# A Nanobody Against Steroid Delta-Isomerase

The surface that this nanobody covers on steroid Delta-isomerase from Pseudomonadota is built mainly from helices and loops. A helix near the C-terminus offers methionine, leucine and phenylalanine side chains, while neighbouring loops mix nonpolar residues with polar and charged ones.

Target sequence: MTDHLDHLAIKANIQSVTLASEGNKDAWLALYADDAILQDPVGKSPLEESGNGHAGKPAIEAFWDTVIGPSNIQIHVKKRIPSGDRHCAVLQTAINDMGNGKTTEVDMIATYEVDDNGLIKRMSAYWCFDDLMKQMF

Starting nanobody: EVQLVESGGGLVQPGRSLTLSCAASGFTIDDKIMGWYRQAPGKQRELVAAIYSDVAKEADSVKGRFTISRDNAKNSIYLQMNSLRPEDTALYYCARIPTMFFYEPHAVWGQGTQVTVSS

Folding the sequences together gives this model.
């Protein structure tokens, strides 16, 4: 299987999932352009009620501080598909420890768009919050 | 100071009903995931019901009997418990559930209200 390790958007996905799992906030945040948009999930959810996403570094930093940083998450990528020079779509699973003996498992499709320097302009993760919420019980 | 205060517990006979209330202060519940947990003696604390906005879910063990609801104007959530059974006997906790991945150590808890179902 070709990994496309020199593709800028593929590299952004690899770095993003690795740094998130390592808890490295500063390096993770540095992956994003100043005017980037993070949608996780895409659309309205308890994580982002407007449905327009987390726009700009202050909002993306707040997403890290409230969601990723406090969690114990591992992300397993099943497939990466590059498109053009600056886009990719990935099939991945987020596995999270709830801290109570239970784990959650969320399958998602994530898309990355990067700029000429490889900084993320937009990351859009497609997953169902209701499916995650059912796993709380 | 963030605080959750439960009320409405008590001793009731099987088949009867109770309504639990939880008043929140120090934050607004409007955009939070709120829930009711219970813990019976010698057992692990378990989630009974959760609500976010107008979406409510109840655990299978109580579905059809328990209903969670909220009143944003009173900054409160409620648990309507119908057809109570002895196995519902527990200390019931109100909680603000962490938004992402429900990491339970970061939940905000009340002190609990006792429900005892006994003939």
């Amino acid at each position: 299987m070709t990994d496309h390790l020199d593709h800028l958007a593929i590299k952004a996905n690899i770095q993003s999932v690795t740094l998130a799992s390592e808890g490295n906030k500063d390096a993770w945040l540095a992956l994003y352009a100043d005017d980037a948009i993070l949608q996780d999930p895409v659309g309205k959810s308890p994580l982002e009620e407007s449905g327009n996403g987390h726009a700009g570094k202050p909002a993306i930093e707040a997403f890290w501080d409230t969601v990723i940083g406090p969690s114990n998450i591992q992300i397993h990528v099943k497939k990466r598909i590059p498109s053009g020079d600056r886009h990719c779509a990935v099939l991945q699973t987020a596995i999270n420890d709830m801290g109570n003996g239970k784990t959650t498992e969320v399958d998602m499709i994530a898309t990355y768009e990067v700029d000429d320097n490889g900084l993320i302009k937009r990351m859009s993760a497609y997953w169902c919050f209701d499916d995650l919420m059912k796993q709380m019980f | 100071e963030v605080q959750l205060v439960e009320s409405g517990g008590g001793l009731v006979q099987p088949g009867r009903s109770l309504t639990l209330s939880c008043a929140a202060s120090g934050f607004t519940i409007d955009d939070k995931i709120m829930g009711w947990y219970r813990q019976a003696p010698g057992k692990q604390r378990e989630l009974v019901a959760a609500i976010y906005s107008d979406v409510a879910k109840e655990a299978d063990s109580v579905k059809g009997r328990f209903t969670i609801s909220r009143d944003n104007a009173k900054n409160s959530i409620y648990l309507q418990m119908n057809s109570l059974r002895p196995e519902d006997t527990a200390l019931y906790y109100c909680a603000r559930i962490p938004t992402m991945f429900f990491y339970e150590p970061h939940a905000v808890w009340g002190q609990g209200t006792q429900v005892t179902v006994s003939s």

At the start, the binder's CDR1 and CDR2 loops meet target P46, E49 and the stretch from F129 to F137. CDR3 shares that stretch and also reaches the target segments around S71 and M98. Each round makes one or more swaps in the reference, the best design so far. All structures and outcomes here are computed, and none has been confirmed by experiment.

## Round 1: F102W

F102W is predicted to be strongly damaging. In CDR3, the phenylalanine nestles among target F129, L132, M133 and M136. Tryptophan keeps only M136 from that group and turns toward target S71, N96 and M98, while binder P105 leaves target G99. The larger ring probably cannot fit the same hydrophobic recess. The starting design remains the reference.

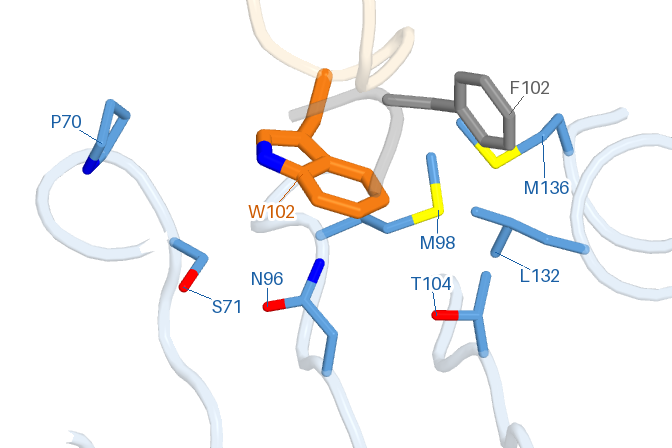
F102W near target S71, N96, M98 and M136, with the old side chain gray, the new one orange and target residues blue. Each close-up shows one of several predicted models, with close polar atoms joined by dashes; the text follows the consensus of the predictions, so the two can differ.

## Round 2: D31L/K57V/F101Y

Predicted affinity is higher with D31L/K57V/F101Y, which becomes the reference. In CDR1, D31 only grazes target E49, whereas leucine rests against target K44 and E49, and binder K32 gains a salt bridge to E49. In CDR2, valine keeps the lysine's contacts with target M133 and F137.

The pose shifts, and position 101 leaves target I73 and L132. The tyrosine lies against target V67, P70, S71 and M98 and hydrogen-bonds to the V67 backbone. Removing a negative charge near a glutamate and adding a hydroxyl may both help, but this round does not separate them.

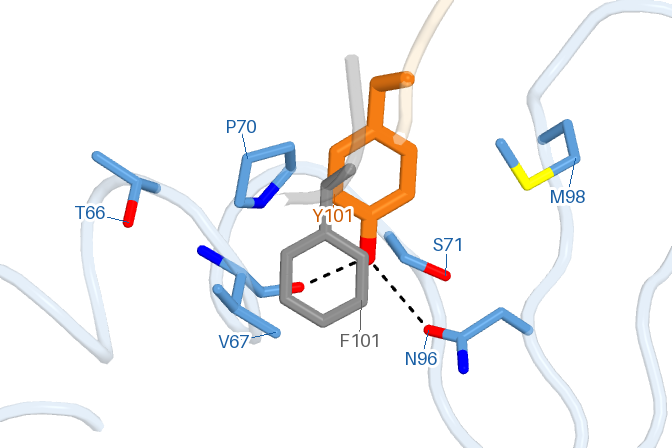
F101Y near target V67, P70, S71 and M98, with the old binder laid onto the new pose.

## Round 3: I33V/I97Q/F102V/E104G

I33V/I97Q/F102V/E104G is predicted to be advantageous, and all four swaps are carried forward. Binder V33 covers target P46, F129 and M133 as isoleucine does, and positions 97 and 104 have no lasting contact before or after. Position 102 leaves target M133 and M136 for M98 and N100, forming a backbone-to-backbone hydrogen bond with M98. Valine's preference for an extended backbone may suit this pairing, although its own contribution is not isolated.

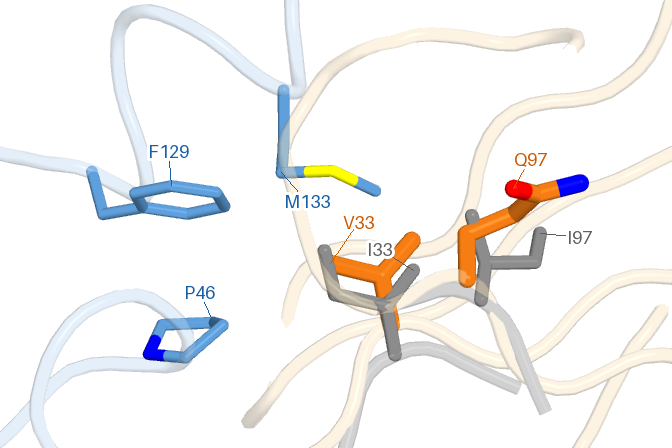
I33V and I97Q, shown with target P46, F129 and M133.

## Round 4: E58Y

E58Y lowers predicted affinity and is dropped. Either side chain at this CDR2 position merely brushes target F137. Nearby packing is reshuffled: binder V57 trades target M136 for M133 and K134, and binder V33 gains M136 as framework L47 loses it. These mixed changes do not clearly explain the decline.

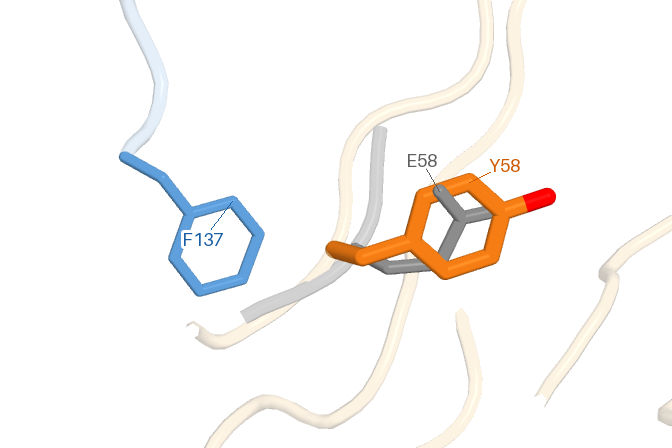
E58Y beside target F137.

## Round 5: V33I/I51P/E58M/A59S

With V33I/I51P/E58M/A59S, predicted affinity is far lower, and the reference stands. The variant cannot be placed reliably on the target, so its contacts are unknown. In the reference, binder I51 and E58 are peripheral and A59 lies on target F137. Since earlier designs accommodate I33, a likelier suspect is the proline, which could disturb the strand leading into CDR2.

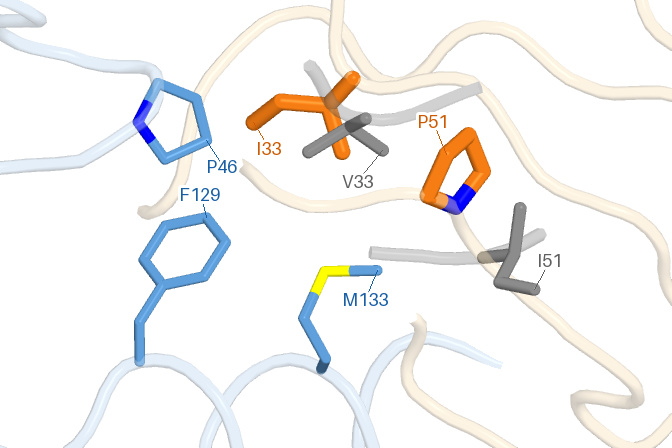
V33I and I51P, shown with target P46, F129 and M133.

## Round 6: L31Q/Y52F/Y103M

L31Q/Y52F/Y103M is predicted to be severely damaging and is set aside. Binder Q31 keeps target E49 but loses K44. Binder F52 preserves the ring's packing on target P46, F129 and M133, and M103 gives up an already faint contact. Binder V55 and V57 also lose some contact with the C-terminal helix. Several small losses may add up, but no single swap can be blamed.

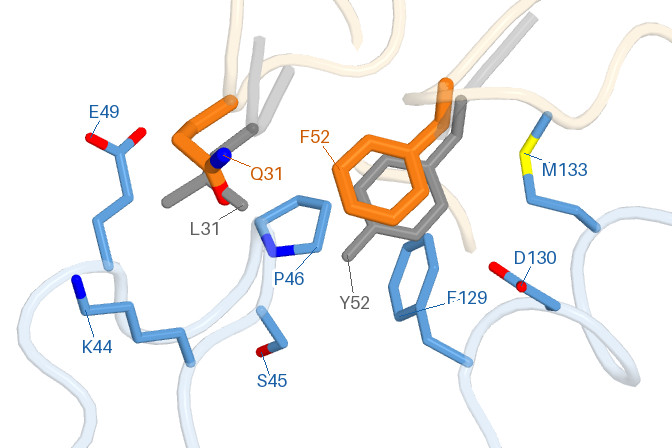
Y52F and L31Q among target K44, P46, E49, F129 and M133.

## Round 7: L31D/S53N/M100L

Predicted affinity is much lower for L31D/S53N/M100L, so none of these swaps is kept. Binder D31 hardly reaches target K44 and P46, and N53 has no stable partner. In CDR3, M100 spans target L47, V67, M98, F129 and L132, whereas leucine retains only F129 and L132. Reduced packing at both 31 and 100 is a plausible cause.

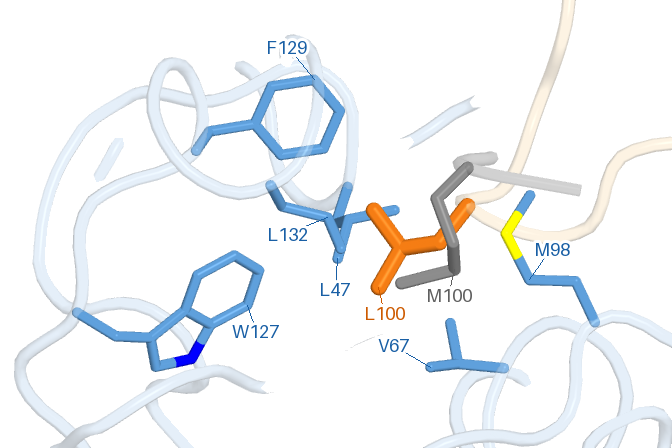
M100L among target L47, V67, M98, F129 and L132.

## Round 8: K32R/Y52D/Y101R

K32R/Y52D/Y101R is predicted to be highly damaging and is discarded. Binder R32 preserves the salt bridge to target E49. Aspartate at 52, however, loses target P46 and F129 and, along with binder D54, puts negative charge near target D130. Binder R101 hydrogen-bonds to the backbone of target P70 but leaves V67 and M98. Charge repulsion and lost aromatic packing probably both contribute.

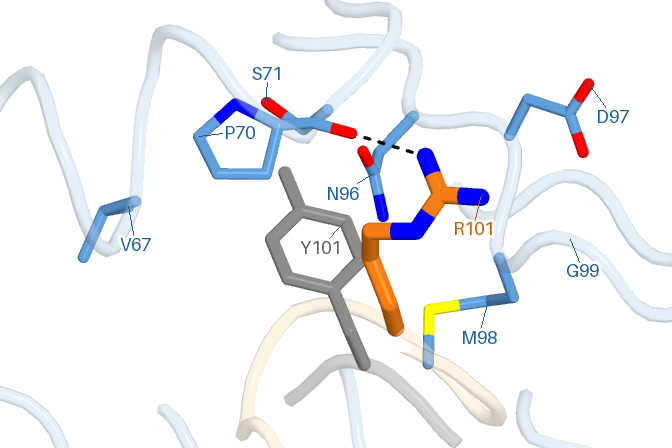
Y101R near target V67, P70, S71, N96 and M98.

## Round 9: D54K

D54K is predicted to be advantageous and joins the reference. The CDR2 aspartate has no consistent target contact, while lysine forms a salt bridge with target D130. Binder V57 also regains target M133, though binder T99 loses target T66. This isolated swap suggests that a long, positive side chain complements the acidic spot on the helix.

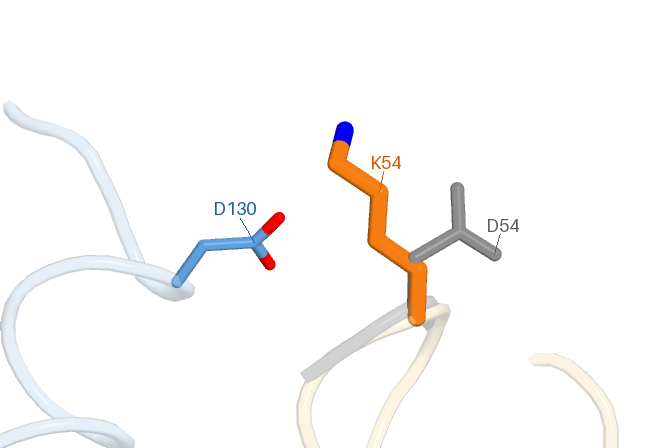
D54K beside target D130.

## Round 10: K32R/V55W/E58F

K32R/V55W/E58F gives far lower predicted affinity and is not retained. No dependable model of the complex emerges. In the reference, binder V55 sits against target D130, M133 and K134, where tryptophan may be too bulky. An aromatic residue at 58 is also unfavourable in round 4, so the cause may be shared.

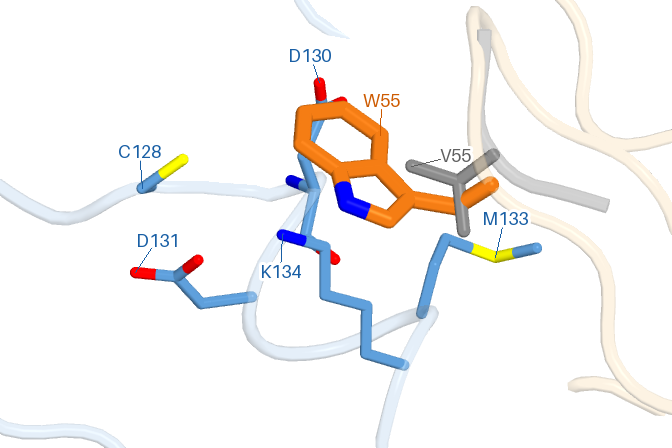
V55W near target D130, M133 and K134, with the variant laid onto the reference pose.

## Round 11: L31D

On its own, L31D is predicted to be strongly damaging, and leucine stays. Aspartate forms a salt bridge with target K44 but gives up leucine's packing against K44 and E49. Binder V57 also loses target M136, and binder M100 loses target L47. Lysine and glutamate have nonpolar stems, and covering them appears to be worth more here than an ion pair made close to another acid.

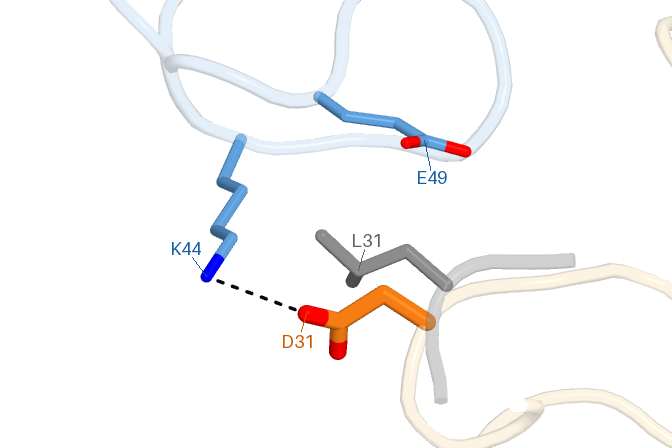
L31D beside target K44 and E49.

## Round 12: Y52I

Y52I sharply lowers predicted affinity, leaving the reference unchanged. The tyrosine lies across target P46, F129 and M133, linking a loop to the C-terminal helix. With isoleucine, the binder has no trustworthy placement, so new contacts cannot be read. A short, branched side chain probably cannot replace the broad face of the ring.

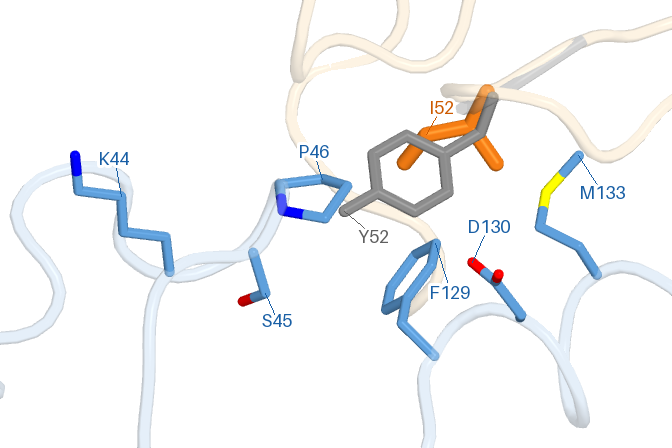
Y52I near target P46, F129 and M133, with the variant laid onto the reference pose.

## Round 13: V33K

V33K is predicted to be very damaging, so valine is kept. Lysine still meets target F129 and M133 but loses P46. Elsewhere, binder K54 loses its salt bridge, binder M100 leaves target F129, and framework L47 leaves target M136. A long, charged side chain is likely costly to bury in this nonpolar patch and may displace its neighbours.

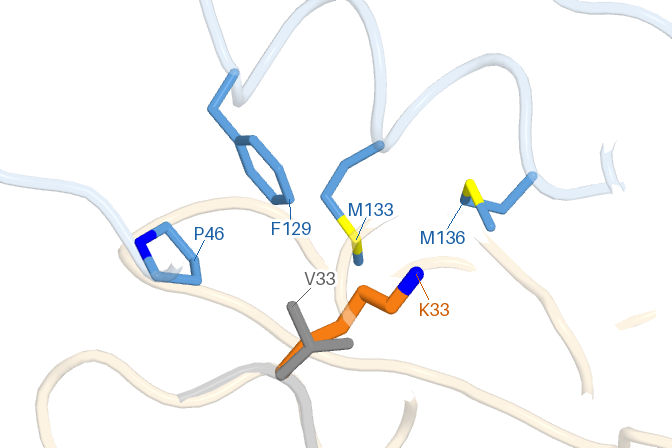
V33K among target P46, F129, M133 and M136.

## Round 14: K54N/V55R/A59R/Y101S

Predicted affinity is far lower with K54N/V55R/A59R/Y101S, and the reference holds. The salt bridge to target D130 passes from binder position 54 to R55, and binder R59 still touches target F137. Serine at 101 loses the tyrosine's hydrogen bonds and nearly all its packing. The pose shifts, separating binder L31 from target K44 and binder K32 from target E49. The replacement ion pair apparently cannot offset these losses.

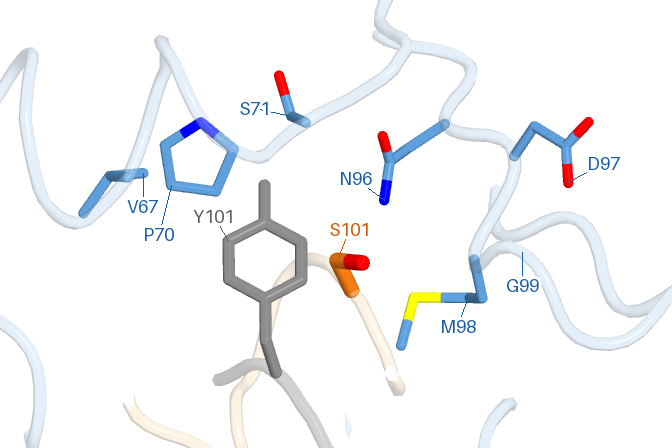
Y101S near target V67, P70, S71, N96 and M98.

## Round 15: L31N/A50P/V57I/Y101A

L31N/A50P/V57I/Y101A is predicted to be severely damaging and goes no further. Binder N31 hydrogen-bonds to the backbone of target E49 but loses K44. Binder P50 exchanges target M136 for M133 and F137, and binder I57 meets only target K134. Alanine at 101 vacates the tyrosine's site. With all three CDRs disturbed, the loss cannot be traced to one swap.

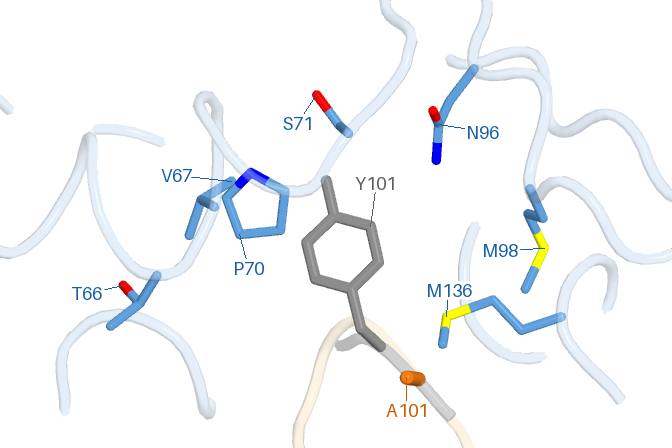
Y101A, shown with target V67, P70, S71, M98 and M136.

## Round 16: K32N/M100V/Y101N/V102P

K32N/M100V/Y101N/V102P has much lower predicted affinity and is rejected. Binder N32 loses the salt bridge to target E49, and binder V100 no longer reaches target V67. Binder N101 bonds to the backbone of target M98 but lacks the ring's packing. Proline at 102, which has no amide hydrogen to donate, loses valine's backbone pairing with M98. Any of these could contribute.

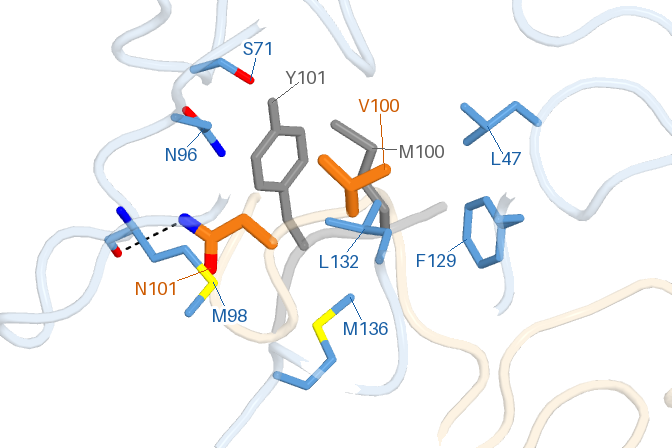
M100V and Y101N among target L47, S71, M98, F129 and L132.

## Round 17: Y101F

Y101F is predicted to be damaging, and tyrosine is retained. Phenylalanine still lies against target V67, P70, S71 and M98, but the hydrogen bonds to the V67 backbone and to target N96 disappear. The salt bridge from binder K54 goes too. Because only a hydroxyl is removed, the result suggests that this group adds value beyond the ring, perhaps by steadying the pose.

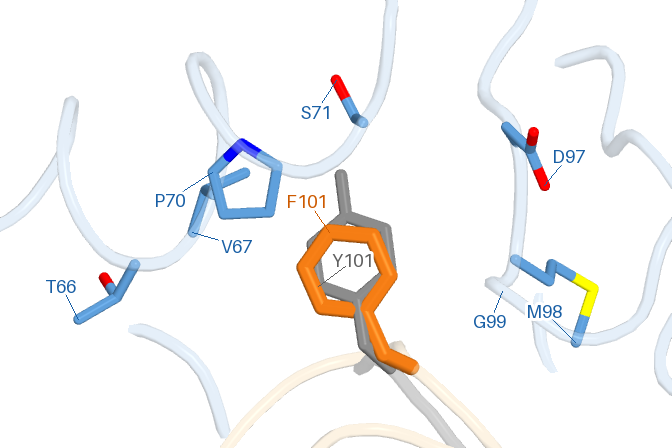
Y101F near target V67, P70, S71 and M98.

## Round 18: L31D/K32H/T99S/M100I

Predicted affinity is far lower for L31D/K32H/T99S/M100I, which is not adopted. Binder D31 and H32 disengage, and position 99 moves from target L47 to P70. Binder I100 keeps methionine's partners, but the pose shifts and binder V33 leaves target P46, F129 and M133. The loss of CDR1 contacts is the likeliest explanation, consistent with the effect of L31D alone.

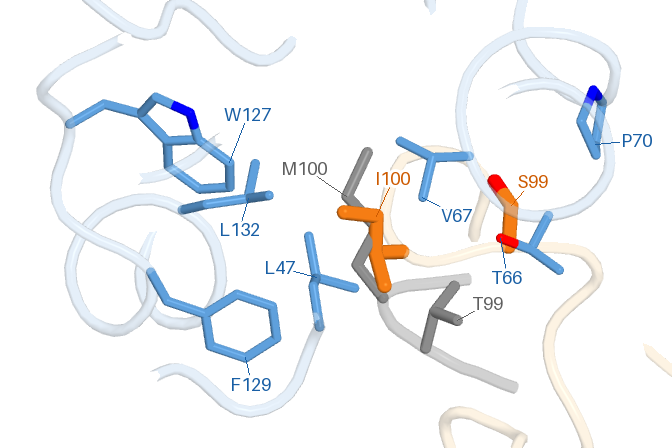
M100I and T99S among target L47, V67, P70, F129 and L132.

## The resulting design and its interface

The best design is the reference from round 9, carrying D31L/I33V/D54K/K57V/I97Q/F101Y/F102V/E104G. Its predicted affinity is far higher than that of the start, and its interface is modelled with confidence.

Final nanobody: EVQLVESGGGLVQPGRSLTLSCAASGFTIDLKVMGWYRQAPGKQRELVAAIYSKVAVEADSVKGRFTISRDNAKNSIYLQMNSLRPEDTALYYCARQPTMYVYGPHAVWGQGTQVTVSS

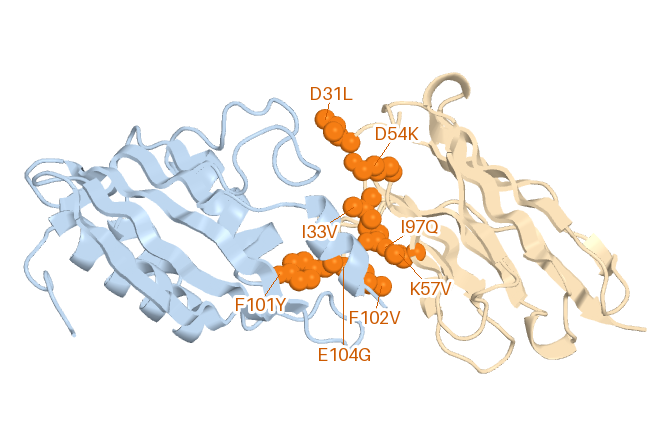
The whole final complex, with the target pale blue, the binder pale orange and side chains that differ from the start as orange spheres.

The predictions favor a nonpolar centre. A compact V33 and an aromatic Y52 on the binder cover target P46, F129 and M133. Binder A50, V55, V57, A59 and framework L47 line the target's C-terminal stretch, while binder M100 reaches across target L47, V67, F129 and L132.

Around this centre, they favor closely matched partners. Binder lysines at 32 and 54 pair with target E49 and D130, and leucine at 31 covers target K44 and E49. In CDR3, tyrosine at 101 supplies both a ring and a hydroxyl, and V102 pairs with the backbone of target M98. Single swaps support the choices at binder positions 31, 33, 52, 54 and 101; the others rest on modelled contacts and combined swaps.

The predictions argue against acids at binder positions 31 and 54, lysine at 33, loss of the ring at 52, loss of the hydroxyl at 101, tyrosine at 58 and tryptophan at 102. New prolines also look risky, though they appear only in combination. On this surface, a salt bridge is favored when it adds to the nonpolar packing and disfavored when it comes at that packing's expense.